Interviewer: The target is the gas vesicle protein GvpG from Flavobacterium: MVKTQLQEVFGKLSPYVKNRVMPVIDILLERAEDLDSMNRKDNVDYYEDELESIMKEVRKIKYIEDQWQIMNAKLKNN

The starting binder is this antibody Fv: VH: EVQLVQSGAEVKKPGESLKISCKGSGYTFTNYWIGWVRQMPGKGLEWMGIINVFQSKTRYSPSFQGQVTISADKSITTAYLQWSSLKASDTAMYYCARVDKRRASNIFDLWGQGTLVTVSS VL: DIVMTQTPLSSPVTLGQPASISCRSSQSLDLFDEFPFLSWLQQRPGQPPRLLIYETSKRFSGVPDRFSGSGAGTDFTLKISRVEAEDVGVYYCMQTLQPPFTFGGGTKVEIK

Predicted complex (target, then binder):
């Protein structure tokens, strides 16, 4: 399930990052639910294009989390 | 031709019910969402709500929650906006618009021609 | 709710001269450099709105290149480099970062 995989990814986000991206997460989860509910065999091209679009946004969110973790580690050591 | 075609103008009295329609054609209806926007005479635009027509999942603006019902019938590629009891203050132009959810930006890229609703005693 | 404040209310412009419209949001619309949530709509007299600019600066299909958008954070601008008669109408900014989606109050562009 695409939605379940995204929920796992978003559940690992720091509270700071998660709070900032919550509106985007909400829409992404609904888009993922649509993918999980469709007949993939009847919609192969749309399914793959939409999945790639969703994953592009997920990768941006993960990059931001990674940058925040680096910055937060620096602040703690100072 | 890719378009949203709305139902015709309505003249109603306070207390009457009304259901107006927005039919999408020329594109895969369930790949997009539909938003409803109100424009009161001589005024600006107000977002009323949005429907995911594939799941029939609706989000309302707080100003319109409980005041209208947004629905869709994907078998005929049509979204609806309805009132159970109209008020004179419901007099306005109502637009539907297609929402491209595939960009995180939720752009409203195609608009219907509008449905004028007049509610008067 | 994110409040969108638009100025000026009215912009009378001589044909062929530039017009500039400002939009300010009550909170940042850029969560990331890659998530601009600001659109510009044009509503010609007696017509429905149409999309001009999305993601702050991207022209929608079929929109002339005399229209340009810019801005970041809370401050955004729509420019018309050379106003034509067909550009008469009301222009709205719109944020789609979070529901409720909200519009600016509109700017009427007219020929003087």

Where do they meet?

Designer: On a helical surface of the target. The heavy chain faces a polar stretch around Glu30, Arg31, Asp34 and Tyr46, while the light chain covers a more hydrophobic patch around Pro23, Val24, Lys60 and Ile64. Every structure and outcome here is a computational prediction, and none comes from an assay.

Antibody residues take H: or L: for heavy or light chain, and target residues have no prefix. Numbering is sequential along each chain. Each mutant is built on, and compared with, the best design so far, called the reference.

Interviewer: What happens with H:W33H + L:E34I, in CDR-H1 and CDR-L1?

Designer: Predicted affinity is about the same, so the reference stays. H:Trp33 rests against Ile27 and Glu30, whereas histidine only grazes Asp34. L:Ile34 gives up the glutamate's salt bridge to Lys60 but lies against both Lys60 and Ile64. A loss at one position may offset a gain at the other.

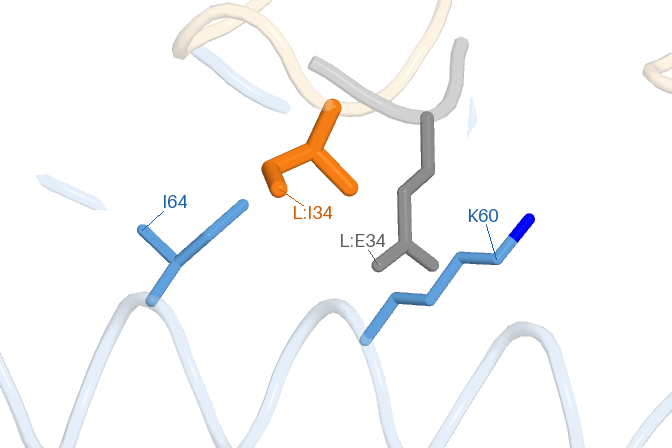
L:E34I is shown with Lys60 and Ile64, with the old side chain gray, the new one orange and target residues blue. Each close-up shows one of several predicted models, with close polar atoms joined by dashes; the description keeps to bonds found in a majority of the models.

Interviewer: And H:R59I + H:K101L, in CDR-H2 and CDR-H3?

Designer: The calculation strongly disfavors the pair. In the reference, H:Arg59 forms a salt bridge with Glu30, while H:Lys101 forms one with Glu50 and hydrogen-bonds to Tyr46. Hydrophobic side chains cannot supply those interactions, a plausible cause. The mutant cannot be placed reliably on the target, however, so its contacts are unknown.

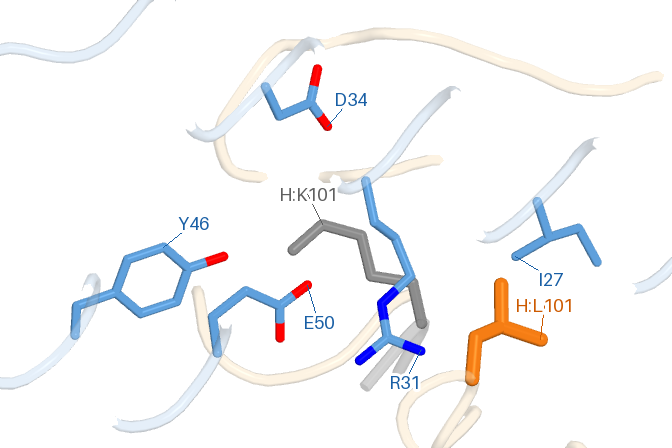
H:K101L is shown with Ile27, Arg31, Asp34, Tyr46 and Glu50.

Interviewer: What about H:R102S, next along CDR-H3?

Designer: Predicted affinity hardly moves, and the swap is not kept. Serine loses the arginine's contact with Glu50 but retains the hydrogen bonds to Arg31 and Ser53. These involve the backbone, which probably explains why the long side chain is dispensable.

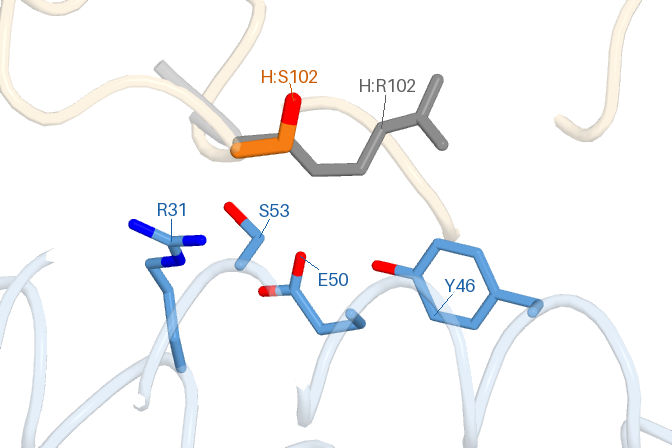
H:R102S is shown with Arg31, Tyr46, Glu50 and Ser53.

Interviewer: How does H:N31D, in CDR-H1, fare?

Designer: Predicted affinity decreases. Aspartate sits against Tyr46 just as asparagine does, but the backbone hydrogen bond between H:Arg102 and the target's Arg31 disappears. The heavy chain faces several acidic residues, so an added negative charge may be unwelcome.

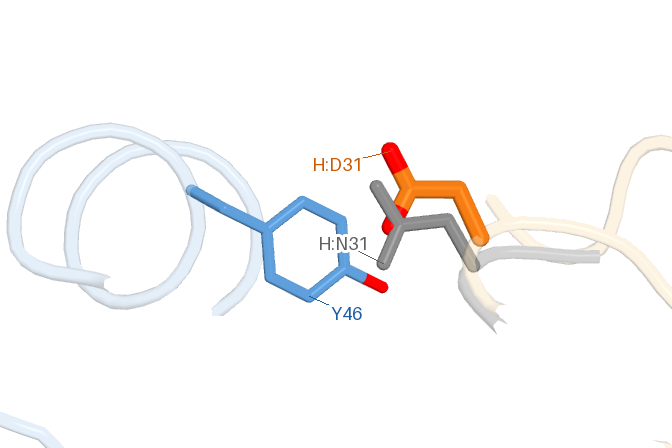
H:N31D is shown with Tyr46.

Interviewer: And H:N31R at the same position?

Designer: Predicted affinity increases, and this mutant becomes the reference. Arginine keeps the Tyr46 contact and adds a hydrogen bond to Asn43. Its longer reach is the likely advantage, and its positive charge may also suit this acidic surface.

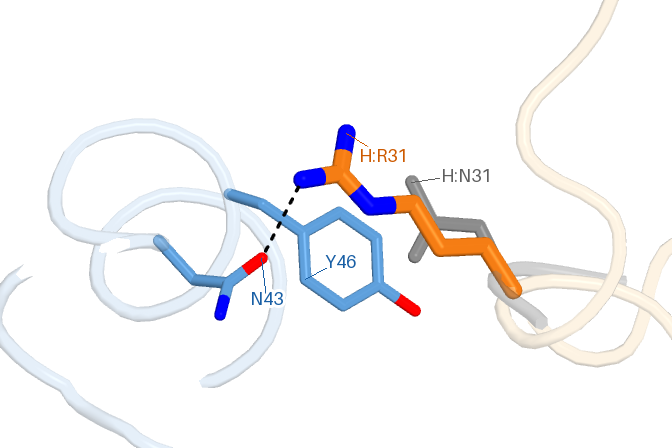
H:N31R is shown with Asn43 and Tyr46.

Interviewer: What does H:R31E + H:R59F do?

Designer: It is predicted to weaken binding greatly. H:Glu31 still meets Tyr46 but loses the bond to Asn43, and H:Phe59 touches Glu30 without being able to pair with its charge. The salt bridge from H:Lys101 to Glu50 also goes. Both swaps make the binder less positive, which probably suits the site poorly, though their shares cannot be separated.

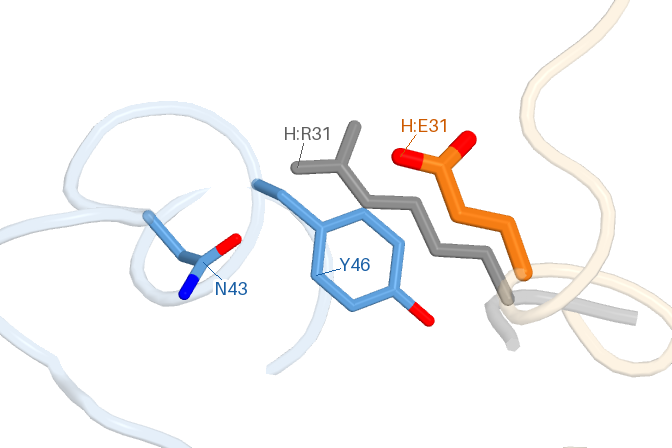
H:R31E is shown with Asn43 and Tyr46.

Interviewer: How about H:N52V + L:D30S, in CDR-H2 and CDR-L1?

Designer: Predicted affinity is far lower, and no dependable arrangement of the complex emerges. In the reference, H:Asn52 hydrogen-bonds to Glu30 and Asp34, which a valine side chain cannot do, while L:Asp30 merely brushes Arg20. That makes the heavy-chain swap the likelier cause, but it is not isolated here.

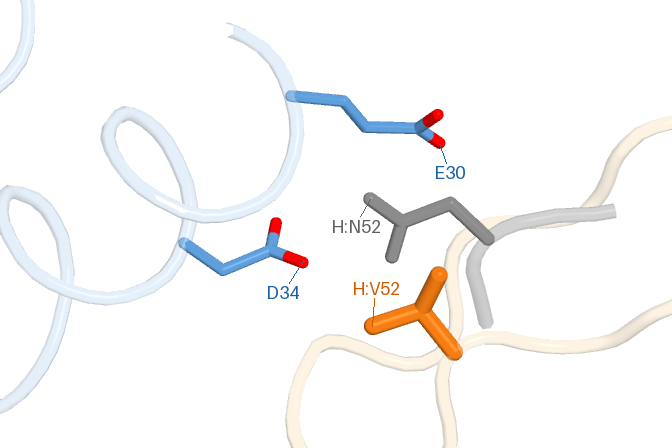
H:N52V is shown with Glu30 and Asp34.

Interviewer: What comes of H:F54L + H:N106Y, in CDR-H2 and CDR-H3?

Designer: The pair is favored by the calculation, and both swaps enter the reference. H:Leu54 keeps the phenylalanine's contact with Asp34 but lets go of Ser37 and Met38. H:Tyr106 settles against Ile27, which asparagine scarcely reaches. Elsewhere, H:Trp33 gains a hydrogen bond to Asp34. Covering the hydrophobic Ile27 with a ring could explain the gain, but either swap may contribute.

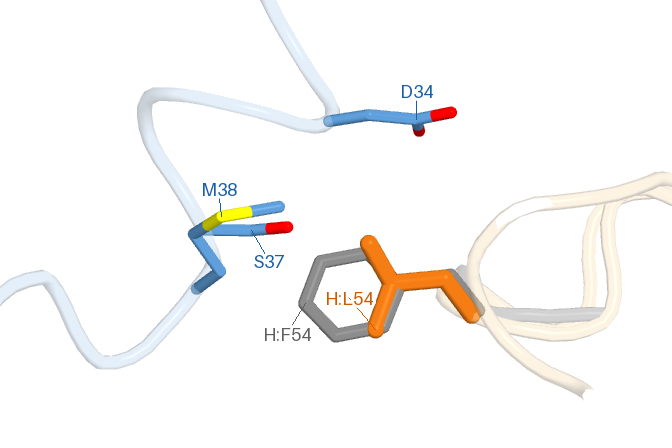
H:F54L is shown with Asp34, Ser37 and Met38.

Interviewer: And H:Y106H?

Designer: This swap is predicted to weaken binding, so tyrosine stays. Histidine still touches Ile27, but H:Trp33 loses its bond to Asp34, and H:Lys101 loses its links to Tyr46 and Glu50. The larger tyrosine may help hold neighboring side chains in place.

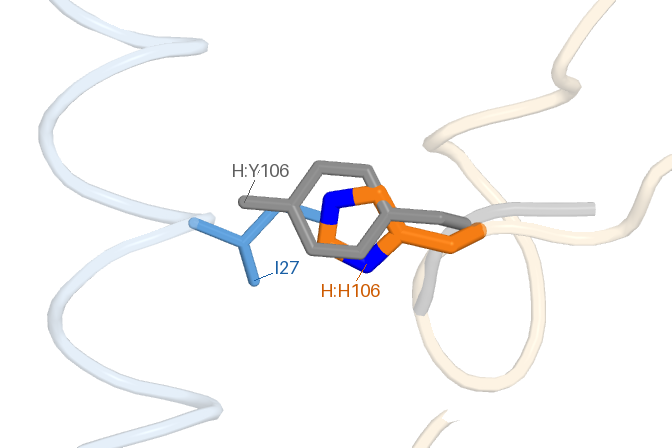
H:Y106H is shown with Ile27.

Interviewer: What does L:E34I do by itself?

Designer: Predicted affinity is higher, making this the new reference. By this stage L:Glu34 touches only Ile64 and has no salt bridge to lose. Isoleucine nestles against Lys60, Tyr63 and Ile64, a surface that seems to suit a nonpolar side chain, since even lysine offers a hydrocarbon stem. Earlier, H:W33H or the different background may have hidden this benefit.

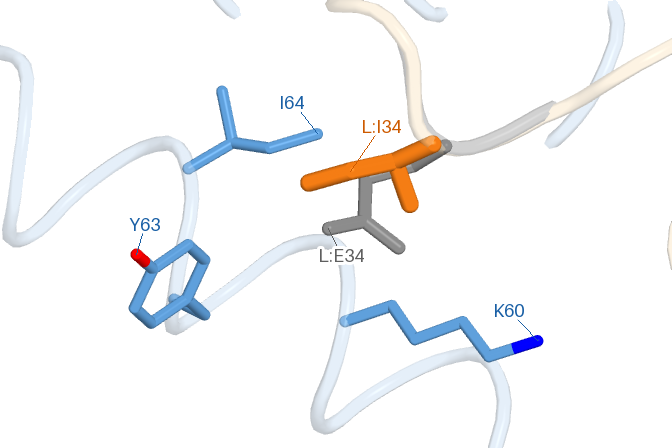
L:E34I is shown with Lys60, Tyr63 and Ile64.

Interviewer: What about its CDR-L1 neighbor, with L:F35M?

Designer: Predicted affinity decreases. L:Phe35 spans Val24, Lys60, Ile61 and Ile64, while methionine retains only Val24 and Lys60. L:Ile34 also slips off Tyr63. A flexible chain apparently fills this space less well than a broad ring.

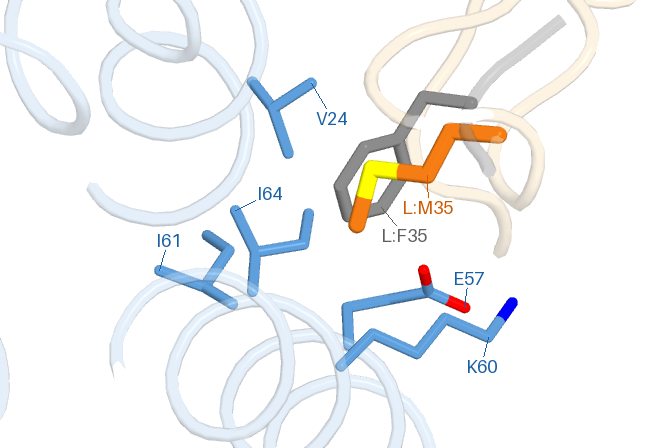
L:F35M is shown with Val24, Glu57, Lys60, Ile61 and Ile64.

Interviewer: And L:F35H?

Designer: It is heavily disfavored by the calculation, and phenylalanine stays. Histidine makes no lasting contact with the target, and the heavy chain loses hydrogen bonds to Arg31 and Ser53 as other contacts rearrange. A ring alone seems insufficient, and this position probably needs hydrophobic bulk too.

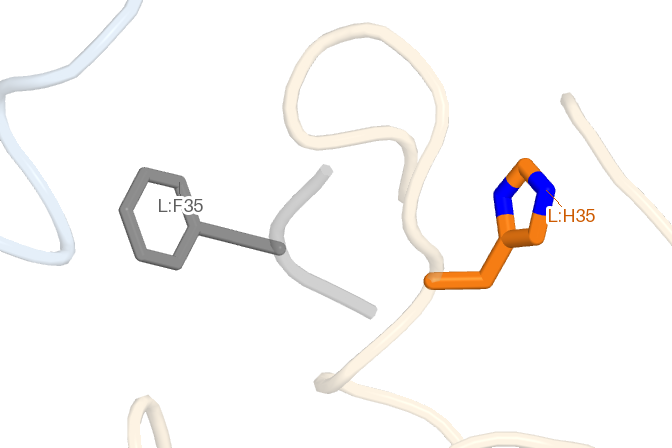
L:F35H is shown with the old binder laid onto the new pose and no target residue close enough to draw.

Interviewer: How does H:K101R + L:I34T compare?

Designer: Predicted affinity is essentially unchanged, so neither swap is kept. H:Arg101 retains the lysine's current salt bridge to Asp34 and adds links to Glu50 and Tyr46, but brings its charge close to the target's positive Arg31. L:Thr34 holds Lys60 and Ile64 but loses Tyr63. The gains and costs may cancel.

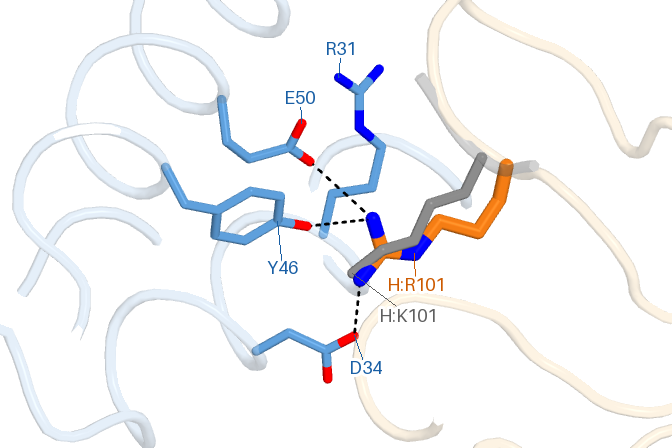
H:K101R is shown with Arg31, Asp34, Tyr46 and Glu50.

Interviewer: What happens with L:L31A, in CDR-L1?

Designer: Predicted affinity is lower. Leucine leans on Pro23, whereas alanine only skims Arg20, Val21 and Ile64. The bond from H:Trp33 to Asp34 is lost too. Alanine is probably too short to maintain the packing.

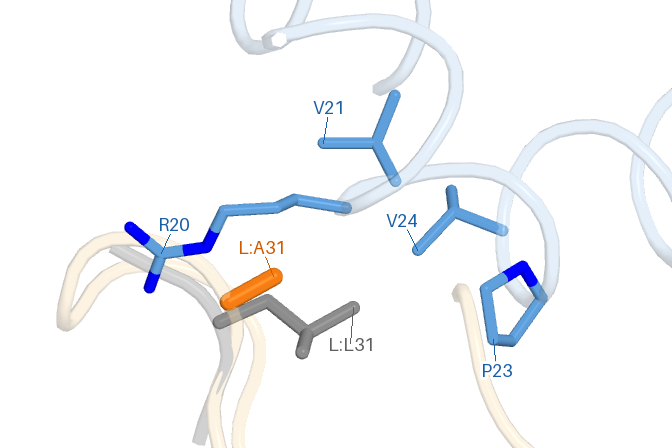
L:L31A is shown with Arg20, Val21, Pro23 and Val24.

Interviewer: And H:R31N + H:L54F, restoring the starting residues there?

Designer: The calculation has no clear preference, so the reference stands. H:Asn31 loses the bond to Asn43, while H:Phe54 regains Ser37 and Met38. These effects may balance, or both positions may matter little in this background. Either way, the earlier gain cannot safely be credited to H:Leu54.

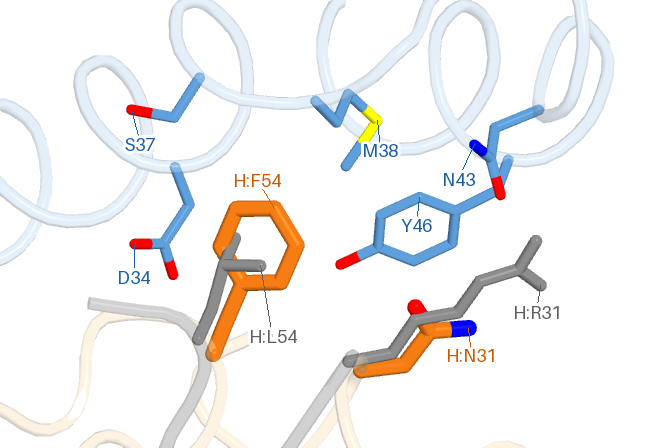
H:R31N + H:L54F is shown with Asp34, Ser37, Met38, Asn43 and Tyr46.

Interviewer: What about H:W33N + H:R103G, in CDR-H1 and CDR-H3?

Designer: Together they are predicted to strengthen binding, and both join the reference. H:Asn33 trades the tryptophan's packing and its bond to Asp34 for a hydrogen bond to Glu30. H:Gly103 preserves the backbone bond to the target's Arg31. Meanwhile, H:Lys101 reaches Ile27 and H:Gln55 bonds to the backbone of Glu30. Smaller residues may let the loops settle differently, though neither swap can be credited alone.

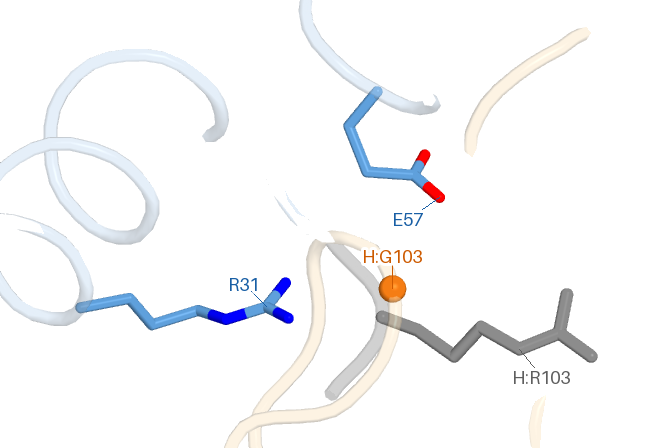
H:R103G is shown with Arg31 and Glu57.

Interviewer: How does L:L31F fare?

Designer: Predicted affinity decreases, so leucine stays. Phenylalanine keeps Pro23 and adds Arg20 and Val21, yet H:Lys101 loses its packing against Glu30 and its backbone bond to Arg31. The extra bulk may shift the binder, buying local contact at the heavy chain's expense.

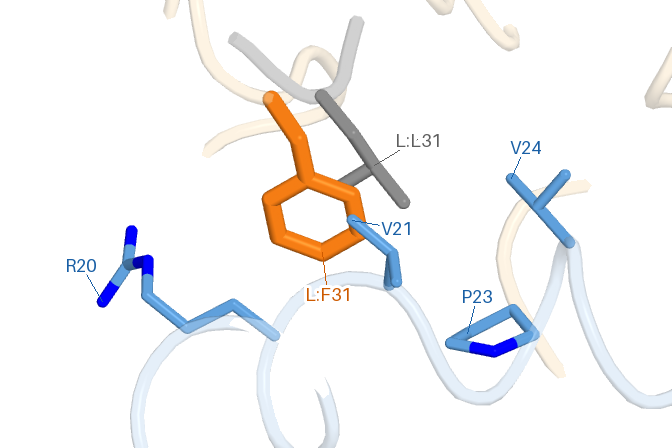
L:L31F is shown with Arg20, Val21, Pro23 and Val24.

Interviewer: Which design comes out best overall?

Designer: The one carrying H:N31R + H:W33N + H:F54L + H:R103G + H:N106Y + L:E34I. Its predicted affinity is far higher than the starting design's, and its interface is modelled with confidence.

Its sequence is: VH: EVQLVQSGAEVKKPGESLKISCKGSGYTFTRYNIGWVRQMPGKGLEWMGIINVLQSKTRYSPSFQGQVTISADKSITTAYLQWSSLKASDTAMYYCARVDKRGASYIFDLWGQGTLVTVSS VL: DIVMTQTPLSSPVTLGQPASISCRSSQSLDLFDIFPFLSWLQQRPGQPPRLLIYETSKRFSGVPDRFSGSGAGTDFTLKISRVEAEDVGVYYCMQTLQPPFTFGGGTKVEIK

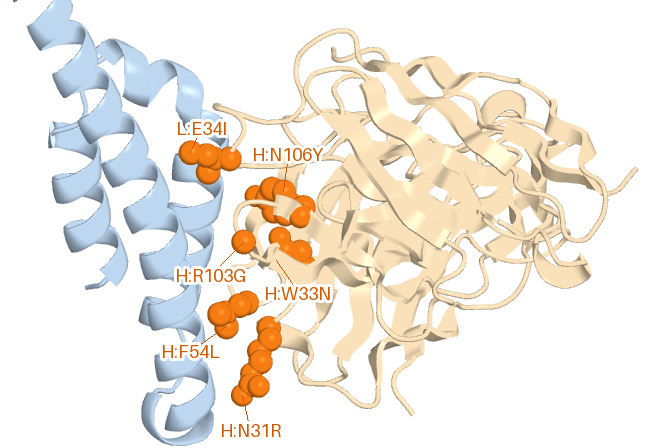
The whole final complex is shown with the target pale blue, the binder pale orange and side chains that differ from the start as orange spheres.

Interviewer: So what does this target want from a binder?

Designer: The predictions favor well-fitted hydrophobic side chains in CDR-L1. L:Phe35 covers Val24, Lys60, Ile61 and Ile64, with L:Ile34 beside it and the medium-sized L:Leu31 on Pro23. They disfavor methionine and especially histidine in place of L:Phe35, and both alanine and phenylalanine in place of L:Leu31.

On the heavy chain, they favor hydrogen-bonding and positive groups facing Glu30 and Asp34, supplied by H:Asn33, H:Asn52 and H:Lys101, although the evidence for these comes from paired swaps. Single swaps support H:Tyr106 over histidine against Ile27 and, at least in the starting background, H:Arg31 reaching Asn43. Small residues are tolerated at H:102 and H:103, where the hydrogen bonds involve the backbone.

The changes to avoid there are an acidic residue at H:31 and, judging from the pairs, hydrophobic replacements for H:Asn52, H:Arg59 or H:Lys101. Extra contact at one position is not enough by itself: the predictions favor a binder that engages the hydrophobic patch and the polar stretch together.